A tyrosine projecting from a surface loop was the most distinctive residue of the site studied here, on an archaeal YdhG-like domain-containing protein. Near it lay aromatic side chains on the strands, and several lysines and arginines bordered the region. The binder was a helical minibinder of 88 residues. Nothing described here was measured, since every structure and every effect on binding is a prediction.

Target sequence: MAPQQNASPEMVDDYLARVTPRFRTALQQLRRTIKAAAPGAEEIISYKMPAFRDNGMLVYYGAFKDHCSFFIASAKVRRQFSAELKPFETGKGTLRFTPDRPLPSGLVTRIVKARVAENASRRHAK

Starting binder sequence: MTLKEYLEEQEDEIIIILEAYKGNIEKFKEMLKEFIEEILRENNSKEAKKIAKFFYLQVYKIVFNIKDEDEWPDEIRKVTKEIKKKLR

Predicted structure:
């Protein structure tokens, strides 16, 4: 039995294990929602935070000092969902959430599917 | 990928780094180096290398000279707009 070397899901597991239990639960749920929305996407660590990739970057997410964040790697997708993202928006492309005010799973699902479709229709350098 | 699309993606990526790591200058410096290294790895053109170097120098200047970190992403957008104008 050989150990899985350089597996990106294991690196995401390691990241989440170092997060406080309260934020970890919220990020684990977000991770499951993204995985269900993009079952073919690869999990990686990018810029030292969890991310999903499918013909290019989809989203990044992570825990920070006093909140969690969700990053959408597309200006076009951010504009498409701008009204629904407004309550969570704190920067251009940055969404903050906490366990007490999580991102709605339906919204996350639609965002991820839109970015998957955008990537499938384009060539991306990354 | 067009140059405009390329610049927009680089802007998105560096803004993600800025938003993720504001308040932690040492982690930000590390991520900026990784951002620049990835650009150079993926794009061999002389123009892309000049653009990458320009982004690096401008982001470095912004981070060390503008103390209100909330202004950093907007300053990066100005940099991207300047590059777009020069390439018309």
């Amino acid at each position: 039995m050989a150990p899985q070397q350089n597996a990106s899901p294991e690196m995401v597991d390691d990241y989440l294990a170092r997060v406080t239990p309260r934020f970890r639960t919220a990020l684990q749920q977000l991770r499951r929602t993204i995985k269900a929305a993009a079952p073919g996407a690869e999990e990686i660590i990018s810029y030292k935070m969890p991310a999903f990739r499918d013909n290019g970057m989809l989203v990044y997410y992570g825990a920070f000092k006093d909140h969690c964040s969700f990053f959408i790697a597309s200006a076009k997708v951010r504009r498409q969902f701008s009204a629904e993202l407004k309550p969570f928006e704190t920067g251009k492309g940055t969404l903050r959430f906490t366990p007490d005010r999580p991102l709605p799973s339906g919204l996350v699902t639609r965002i991820v599917k839109a970015r998957v479709a955008e990537n499938a229709s384009r060539r991306h350098a990354k | 990928m067009t140059l405009k699309e390329y610049l927009e993606e680089q802007e998105d990526e560096i803004i993600i780094i800025l938003e993720a790591y504001k308040g932690n200058i040492e982690k930000f410096k590390e991520m900026l180096k990784e951002f620049i290294e990835e650009i150079l790895r993926e794009n061999n053109s002389k123009e892309a290398k000049k653009i990458a170097k320009f982004f690096y120098l401008q982001v470095y200047k912004i981070v060390f000279n503008i103390k209100d970190e909330d202004e950093w992403p907007d300053e990066i957008r100005k940099v991207t707009k300047e590059i777009k104008k020069k390439l018309r």

In the starting model that tyrosine, Tyr47, was surrounded by the binder's Glu13, Ile17, Met31, Glu34 and Phe35. Ile16 and Ala20, on the binder's first helix, together covered the target's Met49, Tyr60, Phe64 and Phe71. At the margins, binder Asp12, Glu30 and Asp74 formed salt bridges with target Arg78, Lys48 and Lys92, respectively. Each design was made from, and compared with, the best one so far, termed the template.

With proline in place of Met1 and glutamine in place of Glu38, the design ranked far worse than the starting template. The binder's Met1 had rested on target His124, whereas proline made no lasting contact. Gln38, on the second helix, picked up the target's own Met1, but the binder shifted and its Asp74 parted from target Lys92.

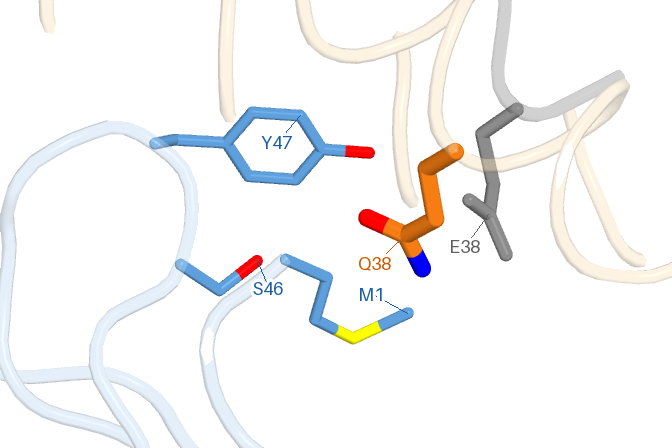
Glutamine in place of Glu38 near target Met1, Ser46 and Tyr47, with the old side chain gray, the new one orange and the target's residues blue. These views use one predicted model apiece and draw its polar contacts as dashes; the text goes by what most predictions agree on, which may be fewer bonds.

Glutamine in place of Glu38, taken alone, underperformed in silico. It again touched target Met1 in a shifted pose that lacked the Asp74 salt bridge, and binder Lys22 came close to the similarly charged target Arg96. Removing an acid may have suited this basic site poorly. The smaller decline suggested that proline had added a cost of its own in the paired design.

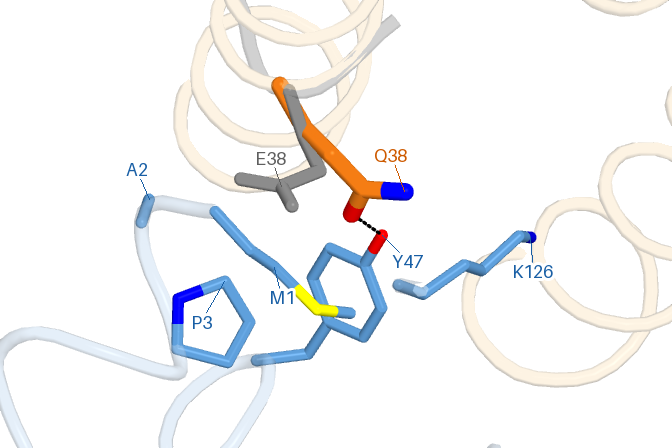
Glutamine in place of Glu38, with target Met1, Pro3, Tyr47 and Lys126.

Tyrosine in place of Asn44 gave a much lower predicted affinity. Neither side chain at this loop position held the target, yet the pose moved. Binder Glu8 gained a salt bridge with target Arg79, but Ala20, Met31 and Asp74 lost their contacts with target Phe71, Lys48 and Lys92, respectively. The effect was presumably indirect, perhaps through the shape of the loop.

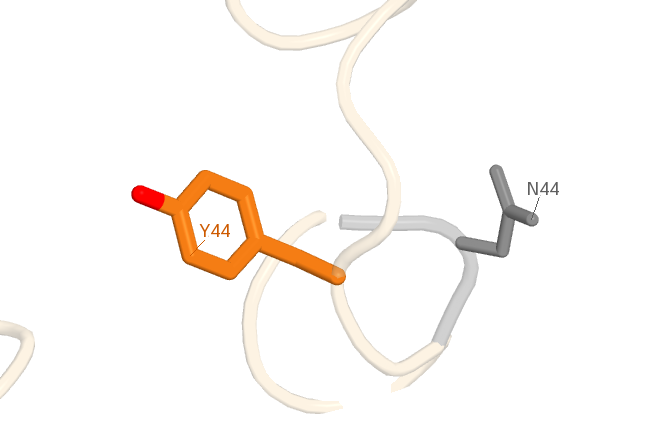
Tyrosine in place of Asn44, with the old binder laid onto the new pose and no target residue close enough to draw.

A design with arginine in place of Glu11 ranked far worse, and could not be placed reliably on the target. Glu11, on the first helix, had no regular partner there, so contacts did not explain the result. Added positive charge near a basic surface was one possible cause.

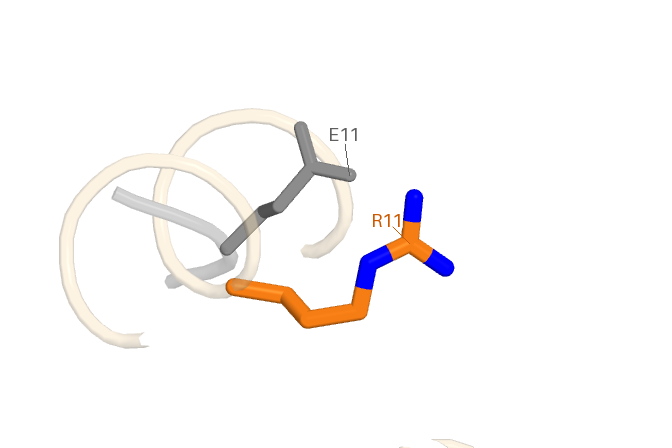
Arginine in place of Glu11, with no target residue near enough to show.

Tryptophan in place of Ile17 underperformed by a wide margin in silico. Isoleucine had lain against target Tyr47, while the variant had no dependable binding arrangement. The bulky indole probably exceeded the space between the first helix and the tyrosine.

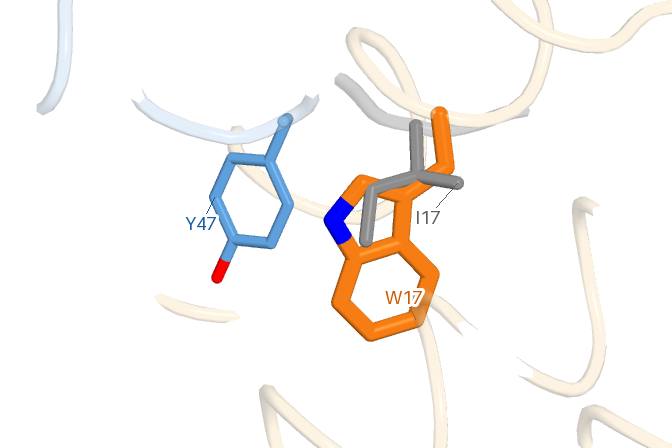
Tryptophan in place of Ile17 beside target Tyr47.

When glutamine in place of Glu13 was combined with glycine in place of Ala20, predicted affinity fell sharply, and the pose became uncertain. Glu13 had packed against target Tyr47, hydrogen-bonded to Tyr60 and paired with Lys126, while Ala20 had touched Met49, Phe64 and Phe71. Glutamine lacks the charge, and glycine both removes a methyl group and destabilizes helices, so either could have been responsible.

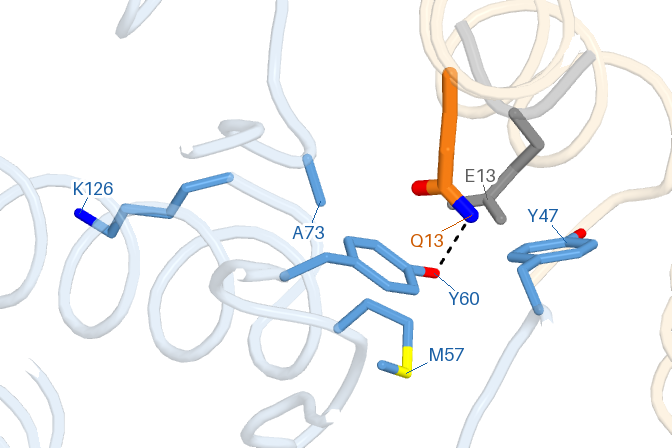
Glutamine in place of Glu13 among target Tyr47, Tyr60 and Lys126.

Lysine in place of Leu32, together with glutamate in place of Arg77, ranked far worse. No convincing complex emerged. Leu32 had made no persistent target contact and Arg77 had only grazed target Lys92, so the interface offered little explanation. A charge replacing leucine might have disturbed the binder's own core, although the substitutions were not separated.

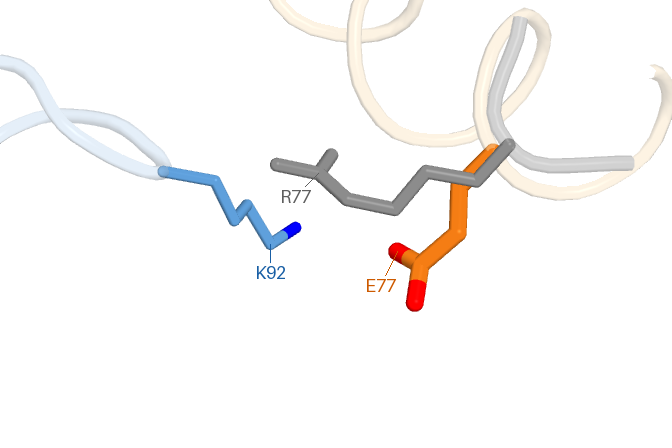
Glutamate in place of Arg77 near target Lys92, with the variant laid onto the earlier pose.

The design carrying arginine in place of Asp12 and phenylalanine in place of Glu34 greatly underperformed in silico, leaving its position on the target unresolved. Asp12 had formed a salt bridge with target Arg78, which an arginine would be expected to repel. Glu34 had lain against Tyr47, where a rigid ring might have fitted poorly. Their separate costs remained unknown.

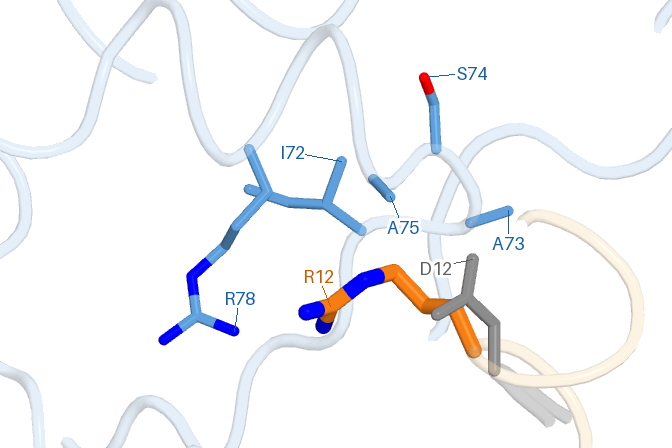
Arginine in place of Asp12, with target Ala73, Ser74, Ala75 and Arg78.

Valine in place of Ile16 ranked far better, and this design became the template. Although shorter by one carbon, valine kept the packing against target Tyr60 and Phe71 and added Ala73. Binder Asp12 gave up its salt bridge with target Arg78, but Glu8 and Glu9 gained contacts with Arg122, and Met1 with Arg123. The smaller side chain apparently let the first helix settle more favorably on the aromatic surface.

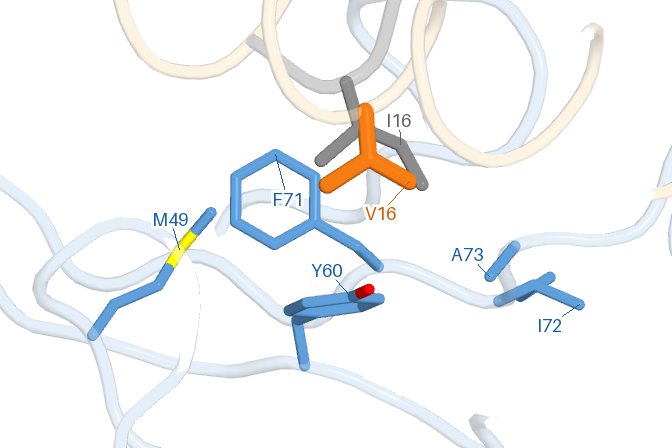
Valine in place of Ile16 against target Tyr60, Phe71 and Ala73.

Lysine in place of Glu8 with leucine in place of Ile17 lowered predicted affinity relative to the new template. Glu8 had paired with target Arg122, whereas lysine merely brushed Ala75, and binder Glu5 also lost its packing on that arginine. Leu17 still met Tyr47. The charge reversal was the more evident explanation, though leucine's different shape could have contributed.

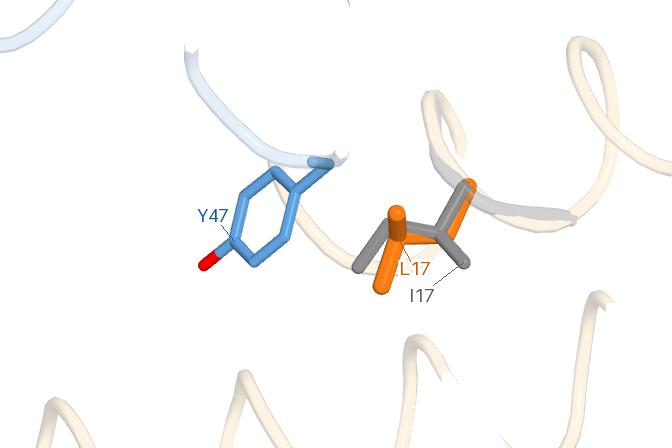
Leucine in place of Ile17 next to target Tyr47.

Isoleucine in place of Val16, accompanied by lysine in place of Arg41, ranked far worse. Position 41, on the second helix, had no stable target contact with either residue. Isoleucine touched the same target residues as valine, but binder Met1, Glu5 and Glu8 lost their hold on target Arg122 and Arg123. The extra carbon seemed to affect the seating of the whole helix.

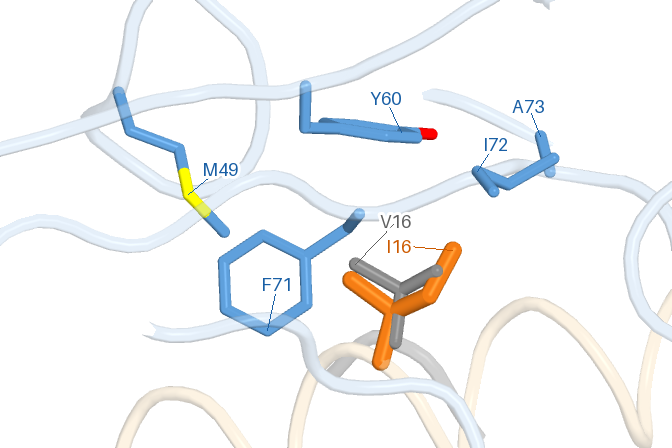
Isoleucine in place of Val16, with target Tyr60, Phe71 and Ala73.

With valine in place of Glu9, the binder underperformed in silico. Glutamate had both packed against target Arg122 and formed a salt bridge with it. Valine preserved only the packing, and binder Met1 lost target Arg123. Nonpolar contact appeared to be an inadequate replacement for the charge.

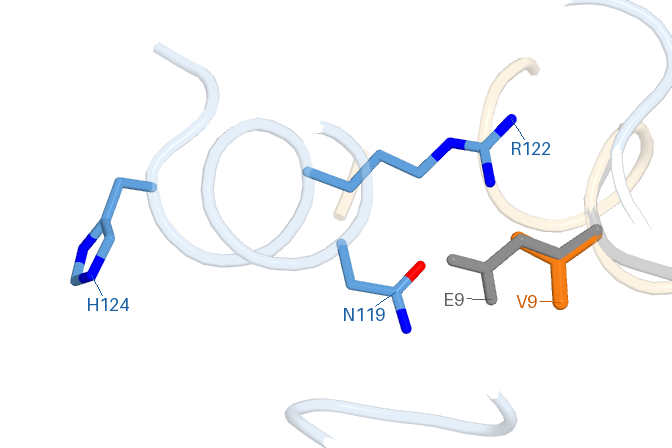
Valine in place of Glu9 near target Asn119, Arg122 and His124.

Lysine in place of Arg41, by itself, ranked about level with the template and was not retained. The substitution conserved the charge, and neither residue engaged the target consistently. This pointed to the restored Ile16 as the main cause of the earlier pair's decline.

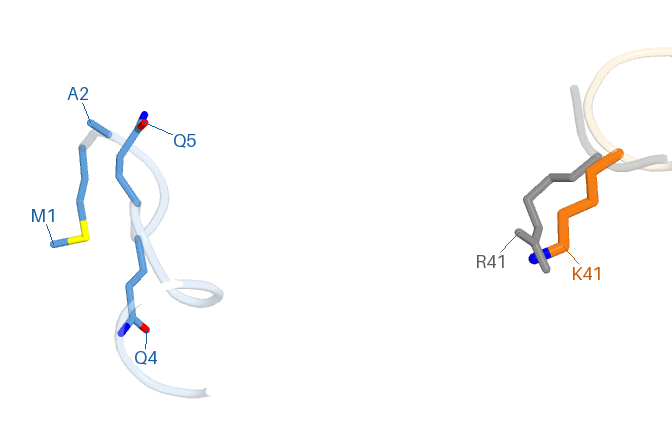
Lysine in place of Arg41, with target Met1, Ala2, Gln4 and Gln5.

For tyrosine in place of Glu9 and tyrosine in place of Glu38, predicted affinity was much lower. Tyr9 packed against target Met1 and Arg122 and hydrogen-bonded to the backbone of Met57, while Tyr38 reached the target's N-terminal residues. However, the salt bridges from binder positions 8 and 9 to Arg122 disappeared. The new contacts apparently could not offset the loss of acids, each of which had also been costly to replace alone.

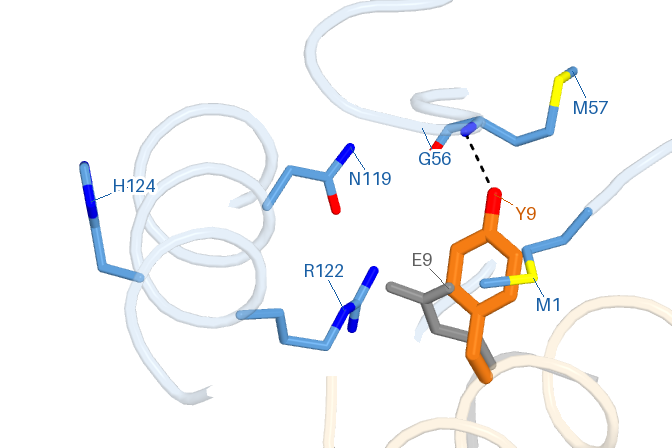
Tyrosine in place of Glu9 among target Met1, Met57 and Arg122.

Aspartate in place of Glu30 and tryptophan in place of Phe35 together ranked worse. The shorter acid lost what had been, in this template, a marginal contact with target Lys48. Tryptophan lay against Tyr47 as phenylalanine had, gaining no new partner for its bulk. These small differences did not identify the cause.

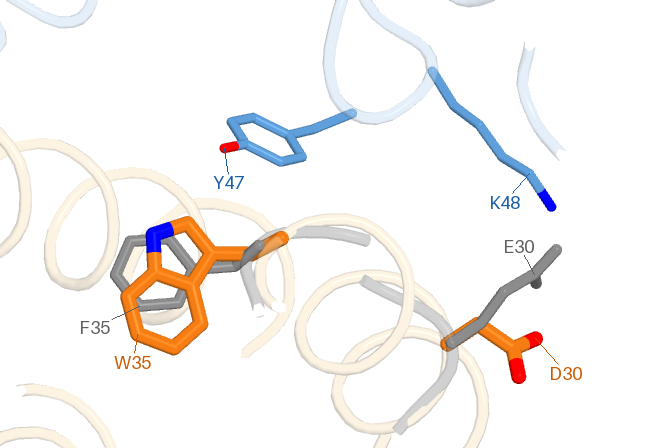
Tryptophan in place of Phe35 and aspartate in place of Glu30, beside target Tyr47 and Lys48.

Aspartate in place of Glu19 underperformed in silico. Glutamate had stretched from the first helix across target Phe71 to Gly91, but aspartate reached only Phe71. Elsewhere, binder Ala20 lost target Phe64 and Glu34 lost Tyr47. Because the charge was unchanged, side-chain length or aspartate's weaker helix preference probably mattered.

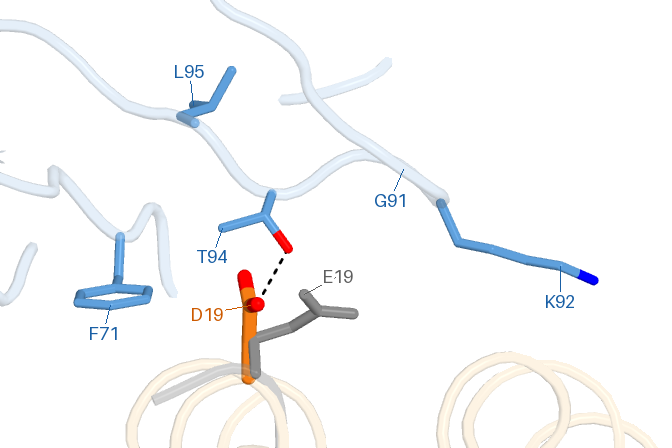
Aspartate in place of Glu19, with target Phe71, Gly91, Lys92 and Thr94.

Predicted affinity was lower with serine in place of Glu19 and lysine in place of Arg41. Serine kept target Phe71 and hydrogen-bonded to Thr94, but it too fell short of Gly91. The pose shifted, separating binder Met1 from target Arg123 and Glu34 from Tyr47. As Lys41 still made no firm contact and had been neutral alone, the short serine was the likelier cause.

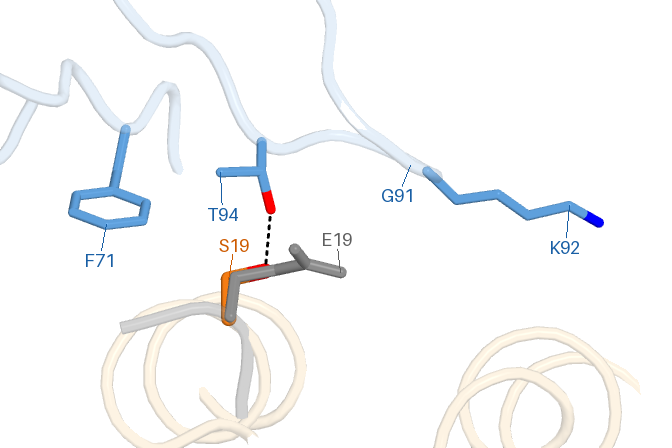
Serine in place of Glu19 near target Phe71, Gly91 and Thr94.

A design with valine in place of Met1 ranked worse. Both residues at the binder's N-terminus packed against target Arg123, while the distant salt bridge from binder Asp74 to target Lys92 was lost. The long, flexible methionine may have suited this edge better, but the local contacts did not show why.

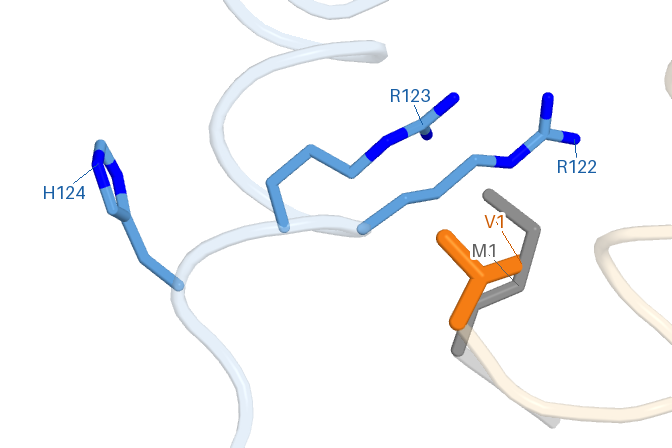
Valine in place of Met1, with target Arg122, Arg123 and His124.

Tyrosine in place of Pro73, combined with glutamate in place of Arg77, outperformed the template in silico, and both were kept. On the fourth helix, proline had scarcely reached target Lys92, whereas tyrosine packed against it. Arg77 had held a positive charge near that lysine, and glutamate removed it without making a steady contact. Binder Asp74 lost its salt bridge, but Glu19 gained hydrogen bonds to target Thr94 and the Lys92 backbone, and Met1 bonded backbone to backbone with Arg122. Better packing and reduced repulsion were both plausible, and neither substitution could be credited alone.

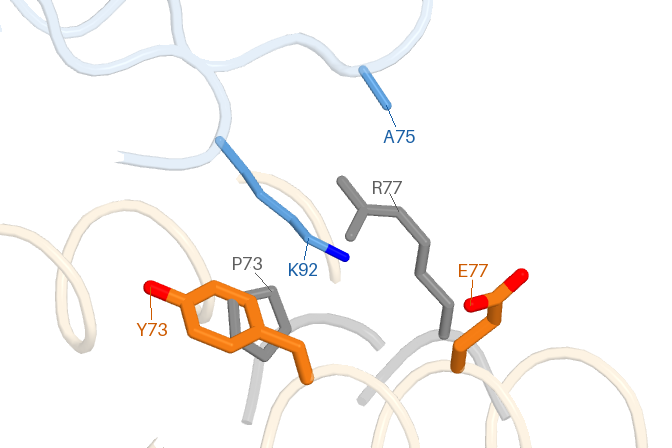
Tyrosine in place of Pro73 and glutamate in place of Arg77, with target Ala75 and Lys92.

This design, carrying Val16, Tyr73 and Glu77, was the best overall. It ranked far better than the starting binder, and its interface was predicted with confidence.

Final binder sequence: MTLKEYLEEQEDEIIVILEAYKGNIEKFKEMLKEFIEEILRENNSKEAKKIAKFFYLQVYKIVFNIKDEDEWYDEIEKVTKEIKKKLR

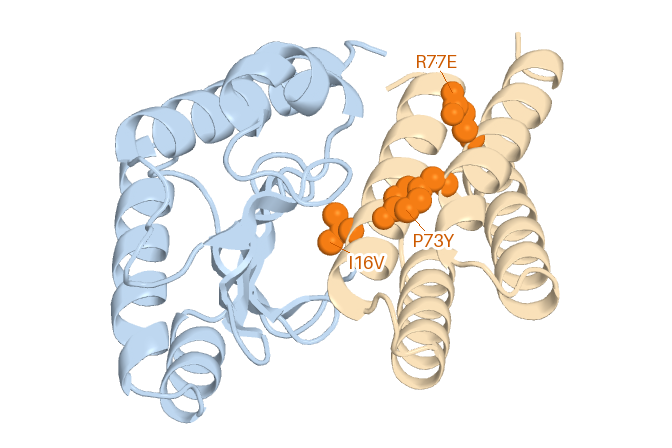
The final complex, with the target pale blue, the binder pale orange and the side chains that differ from the start as orange spheres.

Taken together, the predictions favored compact nonpolar side chains over the target's aromatic surface, with valine at binder position 16 and alanine at 20. Target Tyr47 was enclosed by binder Ile17, Met31, Glu34 and Phe35, with hydrogen bonds from Glu13 to the tyrosine and from Tyr21 and Glu34 to its backbone. No design with an enlarged side chain in this group improved on its template.

Around that center, the models favored acids, with glutamates at binder positions 8 and 9 facing target Arg122, at 30 facing Lys48, and at 19 spanning Phe71 to Thr94. Methionine was preferred at position 1, and Tyr73 with Glu77 was the favored pairing beside target Lys92. The predictions argued against extra bulk at 16 or tryptophan at 17, shorter residues at 19, and exchanging the first helix's acids for basic or nonpolar residues. They also counseled caution at Glu11, Glu38 and Asn44, where substitutions were costly even though the original residues had no steady hold on the target.